Swaps in an antibody Fv against arsenate reductase

The target is arsenate reductase, or possibly one domain of it: MTDNIRIFHNPRCSKSRQTLALIEESGVEPTVIKYLETPPTPEELRDLLTKLDMPARDLLRKGEDAYKENNLSDPQLSDDALIEAMVKFPKLIERPIVAKGDKAIIGRPPERVNTLL

The starting heavy (HC) and light (LC) chains, each numbered sequentially, are: VH: EVQLQESGPSLVKPSQTLSLTCSVTGDSVTSFDLSWIRKFPGNKLEYMGYINKDGNTYYHPSLKSRISITRDTSKNQHYLQLSSVTTEDTATYYCANYARSYWGEGTLVTVSA VL: DIVLTQSPATLSVTPGDSVSLSCRASQSVGSNLHWYQQKSHESPRLLIKYADMLASGIPSRFSGSGSGTDFTLSINSVETEDFGMYFCQQRLTNSKTFGGGTKLEIK

A model of the two together, with the target as the first chain:
Amino acid sequence: MTDNIRIFHNPRCSKSRQTLALIEESGVEPTVIKYLETPPTPEELRDLLTKLDMPARDLLRKGEDAYKENNLSDPQLSDDALIEAMVKFPKLIERPIVAKGDKAIIGRPPERVNTLL
Amino acid sequence: EVQLQESGPSLVKPSQTLSLTCSVTGDSVTSFDLSWIRKFPGNKLEYMGYINKDGNTYYHPSLKSRISITRDTSKNQHYLQLSSVTTEDTATYYCANYARSYWGEGTLVTVSA
Amino acid sequence: DIVLTQSPATLSVTPGDSVSLSCRASQSVGSNLHWYQQKSHESPRLLIKYADMLASGIPSRFSGSGSGTDFTLSINSVETEDFGMYFCQQRLTNSKTFGGGTKLEIK
Repeated sequence: MTDNIRIFHNPRCSKSRQTLALIEESGVEPTVIKYLETPPTPEELRDLLTKLDMPARDLLRKGEDAYKENNLSDPQLSDDALIEAMVKFPKLIERPIVAKGDKAIIGRPPERVNTLL
Repeated sequence: EVQLQESGPSLVKPSQTLSLTCSVTGDSVTSFDLSWIRKFPGNKLEYMGYINKDGNTYYHPSLKSRISITRDTSKNQHYLQLSSVTTEDTATYYCANYARSYWGEGTLVTVSA
Repeated sequence: DIVLTQSPATLSVTPGDSVSLSCRASQSVGSNLHWYQQKSHESPRLLIKYADMLASGIPSRFSGSGSGTDFTLSINSVETEDFGMYFCQQRLTNSKTFGGGTKLEIK
């Protein structure tokens, strides 16, 4: 049931709440991971990026203070460096991430989750 | 608008197979995940397993190979089978969809010689 | 497997009292902890999902808090319709373990 769909959720984010509502309205109950309280490990982030089919830089929230304060705009930073920054400062992680099996999406707009439902 | 209703025999003899039906109205059995839960005498709840809307199942390890959850899309019903029952399987059985919090009314099944 | 321990087993109160019910998990479930009410001859009713989210149609006198292993259901100003059984359930793992329940009864 829930072992196939996971949502990396921020309750303060309207897109994250809307995405969760869409999953539930479809009759599927996801596992909810409040990633600001329980940050993913670097290995989990690498796995998510593989499922999202994107480089680490594309997962970064560039408007966060930690982005500017840690000079994350520097194009010479490796994917590993960006992943470690997201683990250390989980507000940097774009949300919500929804994963099912070998696939993942970012619920922006929330309706993208329908491709996994 | 979705309604779930359990039905089946209220008395089953030990070593037989318990067979229950969950009838669904107001939606298709292929539109949501369906779980089975039972409540033992003494108010203890046990999650038994599910069938998701794609037809894939999960069974609680304590029930191992004794349990089967299936559906019939033409009749719009789900089914629970529990083989080799004992008196320890006496319980009220519920079908439910957790995501929308739809529960059937439950059906008491007594296992007695 | 994850064991959920609810306390107290029984809580006797007068309508209007505010109460807290405890659920402790044997290992972390993150926020994947839900609360149910079950009255005599009724099906379980979801109150709180994911530790602190009020379920649809549930009065705001109910609230949930906690994460990891320690969770609390709070009822502000208990009403007569609130008496019955309360269960926590973890939904992190496929076993979907329920706690043993707390009976809320009139004093």

All structures here are predictions, and every binding outcome is computed from their interfaces rather than measured.

Step 1 is LC Asp52Ser in CDR-L2, where the aspartate forms a salt bridge with target Lys34. The variant is a poorer predicted binder and has no reliable pose. A neutral serine cannot supply that charge pairing, which probably explains the loss. The starting design remains the incumbent.

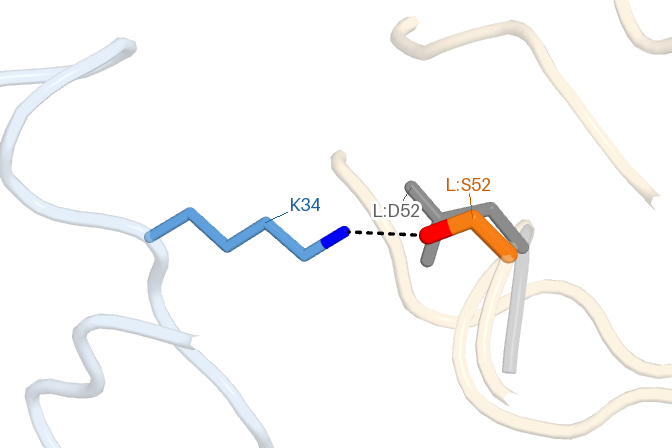
LC Asp52Ser beside target Lys34, with the old side chain gray, the new one orange and target residues blue. Each close-up shows one of several predicted models, with close polar atoms joined by dashes; the description keeps to bonds found in a majority of the models.

Step 2 makes LC Ser95Leu, at a CDR-L3 position with no lasting contact with the target. Predicted binding is about the same. The leucine finds no partner either, so its greasy bulk seems to go unused, and the swap is not kept.

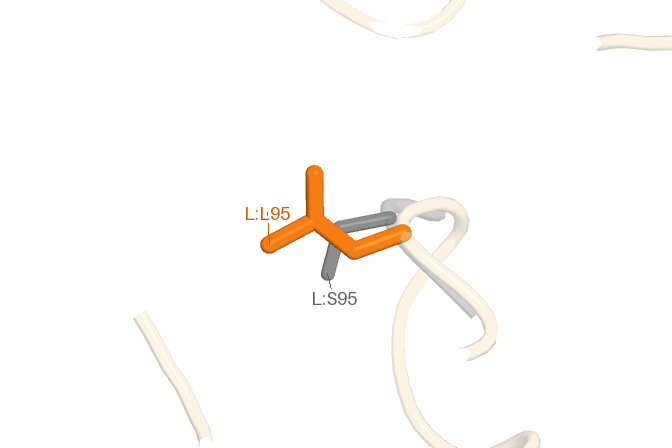
LC Ser95Leu, with no target residue near enough to draw.

Step 3 tries HC Ala99Phe in CDR-H3. The alanine rests against the target loop of Gly27, Val28 and Glu29. The result is neither a better nor a poorer predicted binder. The ring lies against target Glu24 and Gly27 but gives up Val28 and Glu29, and HC Arg100 loses its hydrogen bond to the backbone of target Glu25. Gains and losses appear to cancel, and the incumbent stays.

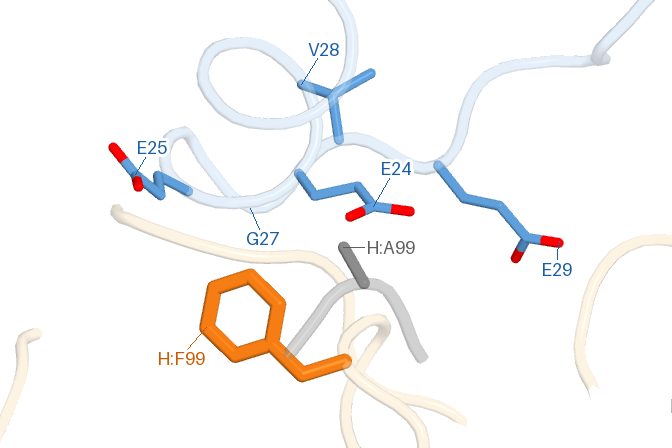
HC Ala99Phe with target Glu24, Glu25, Gly27, Val28 and Glu29.

Step 4 combines HC Lys53Ile, LC Gly30Gln and LC Lys96Arg. HC Lys53, in CDR-H2, leans on target Val28, while the two LC residues, in CDR-L1 and CDR-L3, have no stable contacts. Together they give a better predicted binder, and all three pass into the new incumbent.

HC Ile53 still meets target Val28, LC Gln30 reaches target Thr38, and LC Arg96 forms a salt bridge with target Glu29. HC Asp33 now touches Glu29 and bonds to its backbone despite their like charges, while a few contacts fall away, including the hydrogen bond from LC Tyr50 to the backbone of target Pro30. A nonpolar neighbor for valine and a positive partner for glutamate both make sense, but no single swap can take the credit.

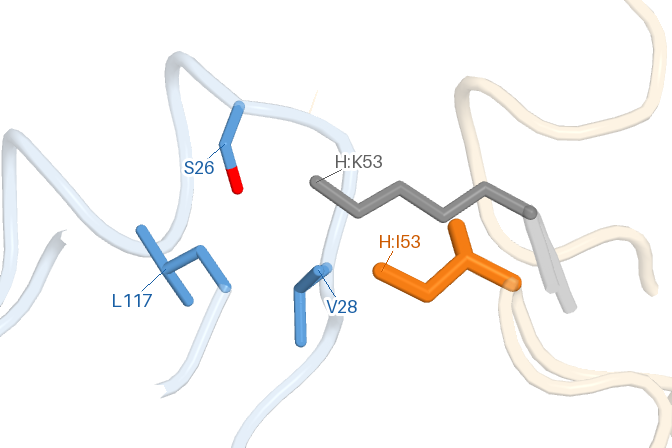
HC Lys53Ile with target Ser26, Val28 and Leu117.

Step 5 is LC Leu92Val in CDR-L3, where the leucine only grazes target Thr31. This makes a poorer predicted binder and is dropped. The valine grazes Thr31 too, so the contacts leave the loss unexplained.

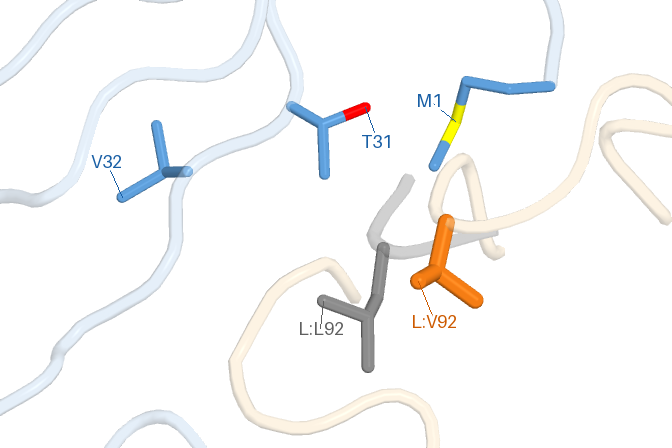
LC Leu92Val with target Met1, Thr31 and Val32.

Step 6 pairs HC Arg100Leu with LC Ser31Ala. The CDR-H3 arginine hydrogen bonds to the backbone of target Glu25 and Ser26 and lies against Gly27. The CDR-L1 serine touches target Lys34. The pair is a much poorer predicted binder, with no dependable placement, and is set aside. Both swaps remove polar groups. Leucine cannot donate side-chain hydrogen bonds to the exposed carbonyls at the end of a target helix, a plausible cause, although the alanine may contribute.

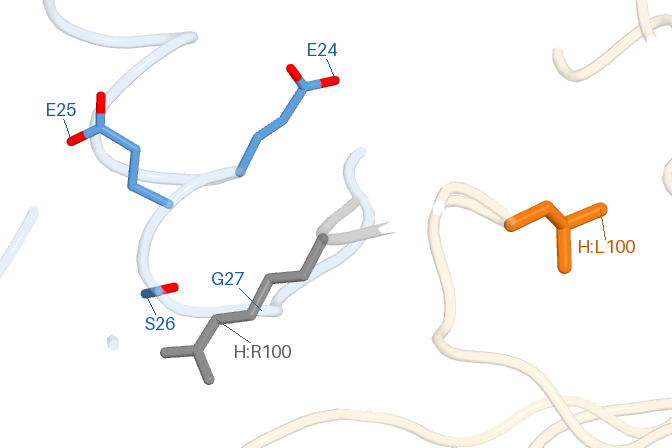
HC Arg100Leu with target Glu24, Glu25, Ser26 and Gly27.

Step 7 brings HC Asp54Glu, HC Tyr98Leu and HC Arg100Phe. Asp54, in CDR-H2, pairs with target Lys100. Tyr98, in CDR-H3, lies against target Glu29 and bonds to it through its own backbone, and Arg100 holds the helix end as before. A far poorer predicted binder results, and the incumbent stands. The pose is too uncertain to read. Arg100 has again given way to a nonpolar residue, but a lengthened acid and a lost ring are also suspects.

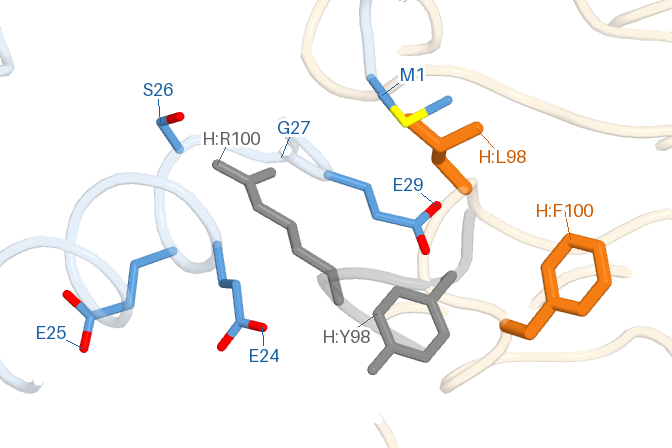
HC Tyr98Leu and HC Arg100Phe with target Met1, Glu24, Glu25, Ser26, Gly27 and Glu29.

Step 8 makes HC Asn52Asp and LC Arg96Lys. The CDR-H2 asparagine has no regular partner, while the arginine bridges to target Glu29. The variant is a much poorer predicted binder, lacks a trustworthy pose and is discarded. Lysine keeps the charge but made no lasting contact here in the starting design, so arginine's reach may matter. An extra acid facing an acidic target surface could also hurt.

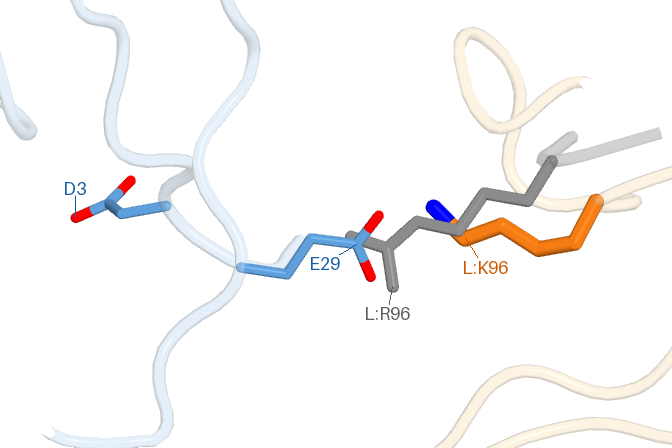
LC Arg96Lys with target Asp3 and Glu29.

Step 9 joins HC Ala99Arg to LC Tyr50Trp. The alanine sits against target Glu24, Gly27 and Glu29, with its backbone bonded to Glu29. The CDR-L2 tyrosine covers target Leu20, Glu24 and Val32 and hydrogen bonds to Glu24. This is a far poorer predicted binder, so neither swap stays. No convincing pose emerges. Since HC position 99 accepted phenylalanine earlier, size alone there is a weak explanation. Burying a charge, or trading the tyrosine's hydroxyl for a broader ring, may be the trouble.

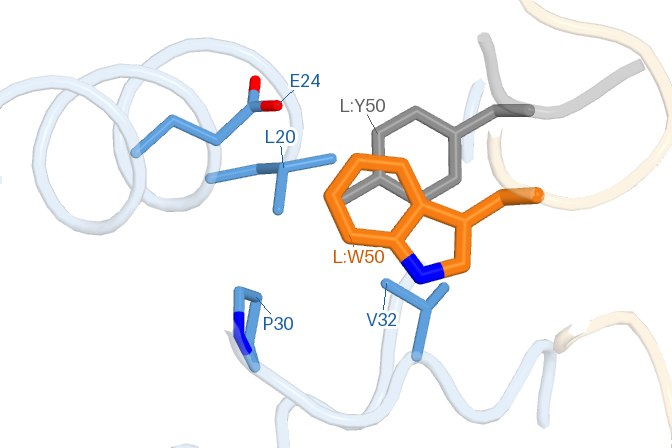
LC Tyr50Trp with target Leu20, Glu24, Pro30 and Val32.

Step 10 combines HC Tyr58His with LC Leu92Val. The CDR-H2 tyrosine has no consistent contact, and the leucine brushes target Thr31. The combination is a better predicted binder and becomes the incumbent.

Neither new residue holds the target steadily. HC Ala99 even loses its backbone bond to target Glu29, and LC Arg91 its salt bridge to the same residue, so the contacts do not account for the gain. Because the valine alone was unfavorable in step 5, the histidine seems responsible, by itself or in concert with it.

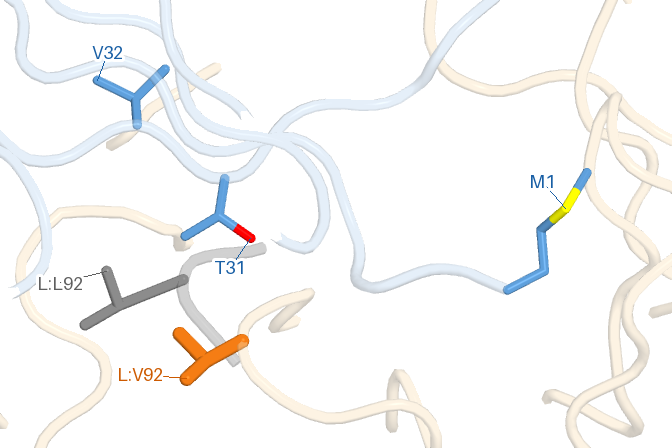
LC Leu92Val with target Met1, Thr31 and Val32.

Step 11 is HC Asp33Gln in CDR-H1. The aspartate bonds backbone to backbone with target Gly27, while its side chain lies against target Glu29, close to that like charge, and hydrogen bonds to its backbone. With glutamine the Fv is a much poorer predicted binder and cannot be placed with confidence. Removing an apparent repulsion might look helpful, but the short aspartate's fit to the target backbone probably counts for more. Asp33 stays.

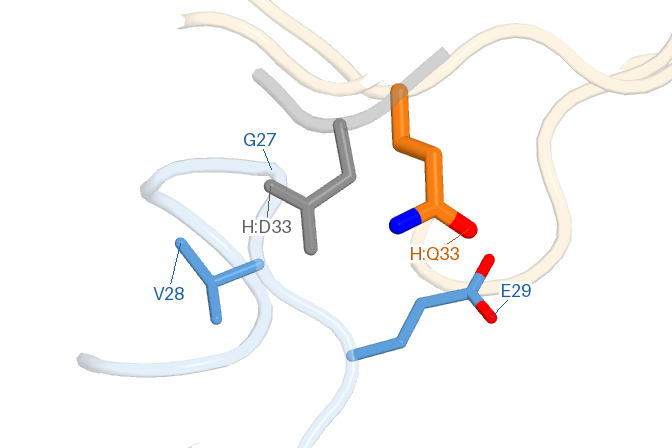
HC Asp33Gln with target Gly27, Val28 and Glu29.

Step 12 tries HC Ile53Lys with HC Tyr98Leu. The isoleucine nestles against target Val28 and Leu117, and the tyrosine has its side-chain contact and backbone bond with target Glu29. The outcome is a poorer predicted binder, leaving the incumbent in place.

HC Leu98 keeps the tyrosine's contacts, but HC Lys53 only skims target Ser26, Val28 and Leu117. HC Ala99 picks up Val28, while HC Asp33 stops pressing on Glu29 and HC Asn97 loses its hydrogen bond to it. Weaker coverage of the nonpolar patch is the likelier cause, though the swaps are not tested apart.

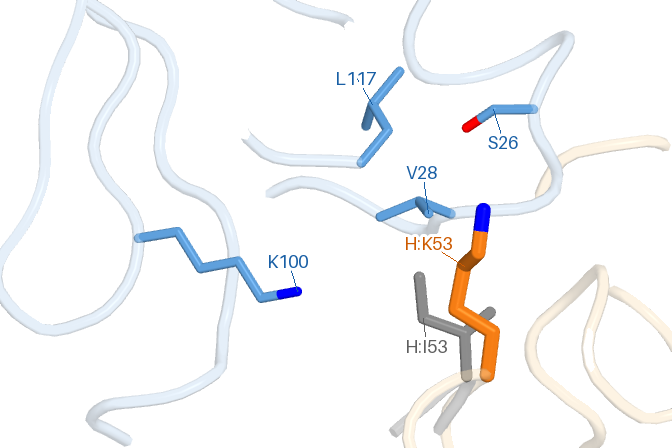
HC Ile53Lys with target Ser26, Val28, Lys100 and Leu117.

Step 13 makes HC Ser35Val, HC Asn97Gly and LC Tyr50Phe. Ser35, in CDR-H1, just reaches target Glu29. Asn97, in CDR-H3, hydrogen bonds to Glu29 and to the backbone of target Gly27. LC Tyr50 bonds to target Glu24 and rests on Val32. The trio yields a far poorer predicted binder with no settled pose, and is not kept. Each swap strips out a hydrogen-bonding group, and glycine may also loosen the loop, but their shares of the loss are unknown.

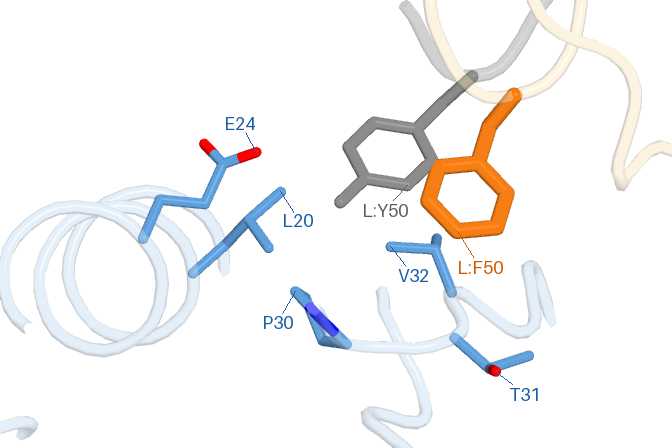
LC Tyr50Phe with target Leu20, Glu24, Pro30, Thr31 and Val32.

Step 14 is LC Asn94Asp in CDR-L3, where the asparagine lightly touches target Asn4. It proves a much poorer predicted binder and is dropped. The aspartate has no lasting partner. LC Arg91 regains its salt bridge with target Glu29, but HC Asp33, Asn97 and Tyr98 each lose a contact with that glutamate. As the shape hardly changes, the new charge probably unsettles the arrangement around Glu29.

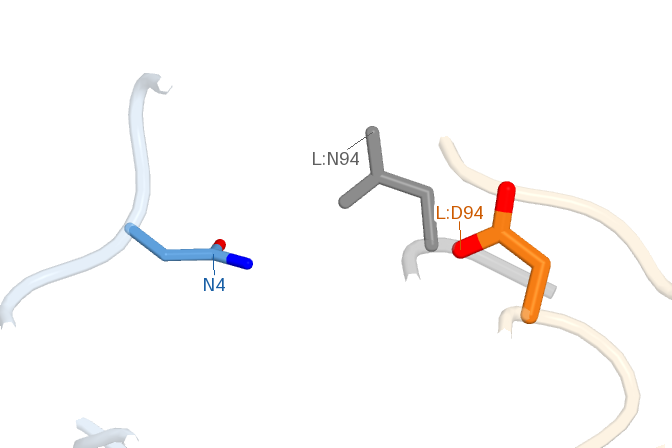
LC Asn94Asp with target Asn4.

Step 15 brings HC Asp33Phe, HC Asn56Gly and HC Tyr98Leu. Asp33 grips the target backbone at Gly27 and Glu29, Asn56 in CDR-H2 has no stable contact, and Tyr98 lies along Glu29. The design is a far poorer predicted binder with an unresolved pose, and the incumbent holds. Phenylalanine cannot make the aspartate's side-chain hydrogen bond, which fits step 11, though the other swaps may add to the damage.

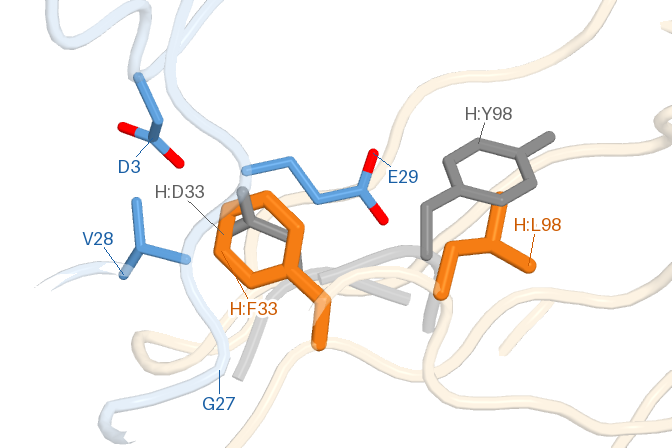
HC Asp33Phe and HC Tyr98Leu with target Asp3, Gly27, Val28 and Glu29.

Step 16 makes LC Thr93Glu, at a CDR-L3 position without a steady hold on the target. The variant is a far better predicted binder and takes over as the incumbent. The glutamate forms a salt bridge with target Arg6, on a strand, and its backbone hydrogen bonds to target Asn4 and Thr31. Its length and charge likely let it anchor the loop. Unlike the acid placed next door in step 14, this one finds a positive partner.

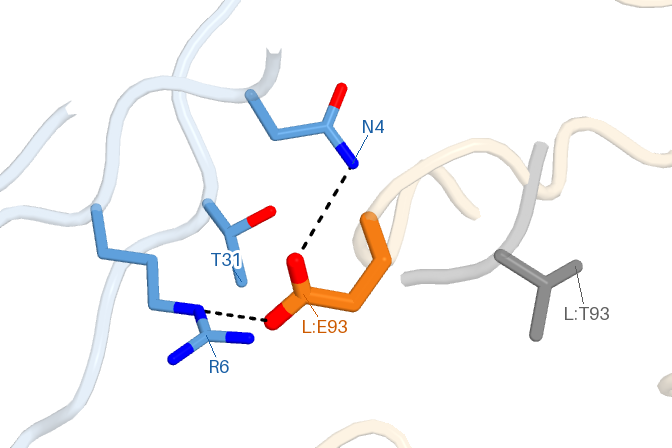
LC Thr93Glu with target Asn4, Arg6 and Thr31.

Step 17 combines HC Asp33Met, HC Tyr98Glu and LC Ser31His. Asp33 and Tyr98 both hold target Glu29, Asp33 also bonds to target Gly27, and Ser31 touches and hydrogen bonds to target Lys34. The result is a much poorer predicted binder with no credible pose, so none is kept. Asp33 is again replaced by something longer, a new acid may repel Glu29, and histidine may crowd Lys34. Any of these could be responsible.

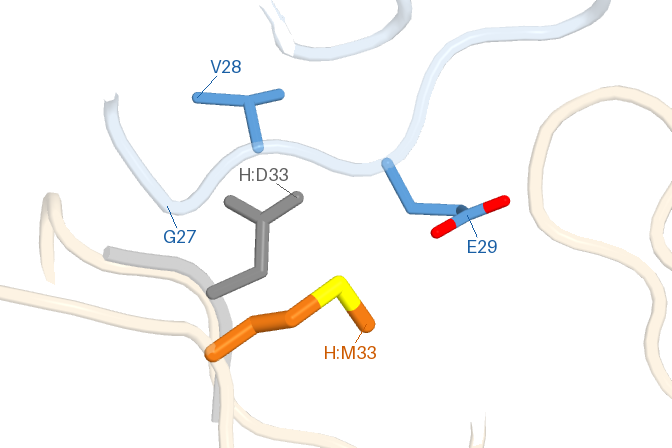
HC Asp33Met with target Gly27, Val28 and Glu29.

The best design overall is the incumbent from step 16, a far better predicted binder than the start, with a confidently modelled interface. It carries HC Lys53Ile and Tyr58His, and LC Gly30Gln, Leu92Val, Thr93Glu and Lys96Arg: VH: EVQLQESGPSLVKPSQTLSLTCSVTGDSVTSFDLSWIRKFPGNKLEYMGYINIDGNTHYHPSLKSRISITRDTSKNQHYLQLSSVTTEDTATYYCANYARSYWGEGTLVTVSA VL: DIVLTQSPATLSVTPGDSVSLSCRASQSVQSNLHWYQQKSHESPRLLIKYADMLASGIPSRFSGSGSGTDFTLSINSVETEDFGMYFCQQRVENSRTFGGGTKLEIK

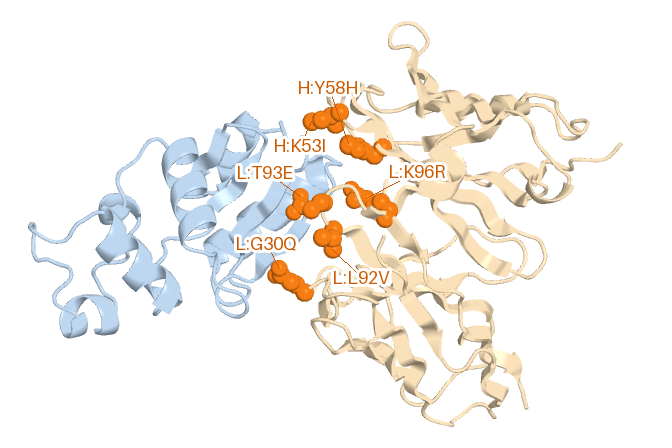
The whole final complex, with the target pale blue, the binder pale orange and the side chains that differ from the start as orange spheres.

The predictions favor a binder that holds the target loop from Gly27 to Glu29 with a short aspartate at HC 33, supported by HC Asn97, Tyr98 and Arg100. They favor matched charges around it: LC Glu93 for target Arg6, LC Arg96 for Glu29, LC Asp52 near Lys34, HC Asp54 for Lys100 and LC Lys49 for Glu24. Single swaps support HC Asp33, LC Asp52 and LC Glu93, while the others rest on modelled contacts or grouped swaps.

Nonpolar contact appears useful in specific places, with HC Ile53 on target Val28 and Leu117, and LC Tyr50 on Leu20 and Val32, its hydroxyl bonding to Glu24. Near the target's N terminus, the final model uses uncharged polar groups: HC Asn52, Asn56 and His58 for Asp3, and HC Tyr50 and LC Asn94 for Asn4.

The predictions argue against lengthening HC 33, neutralizing LC 52 or putting an acid at LC 94, and less directly against a nonpolar residue at HC 100 or losing the hydroxyl at LC 50. Extra hydrophobic bulk at LC 95 or HC 99 brings no predicted gain.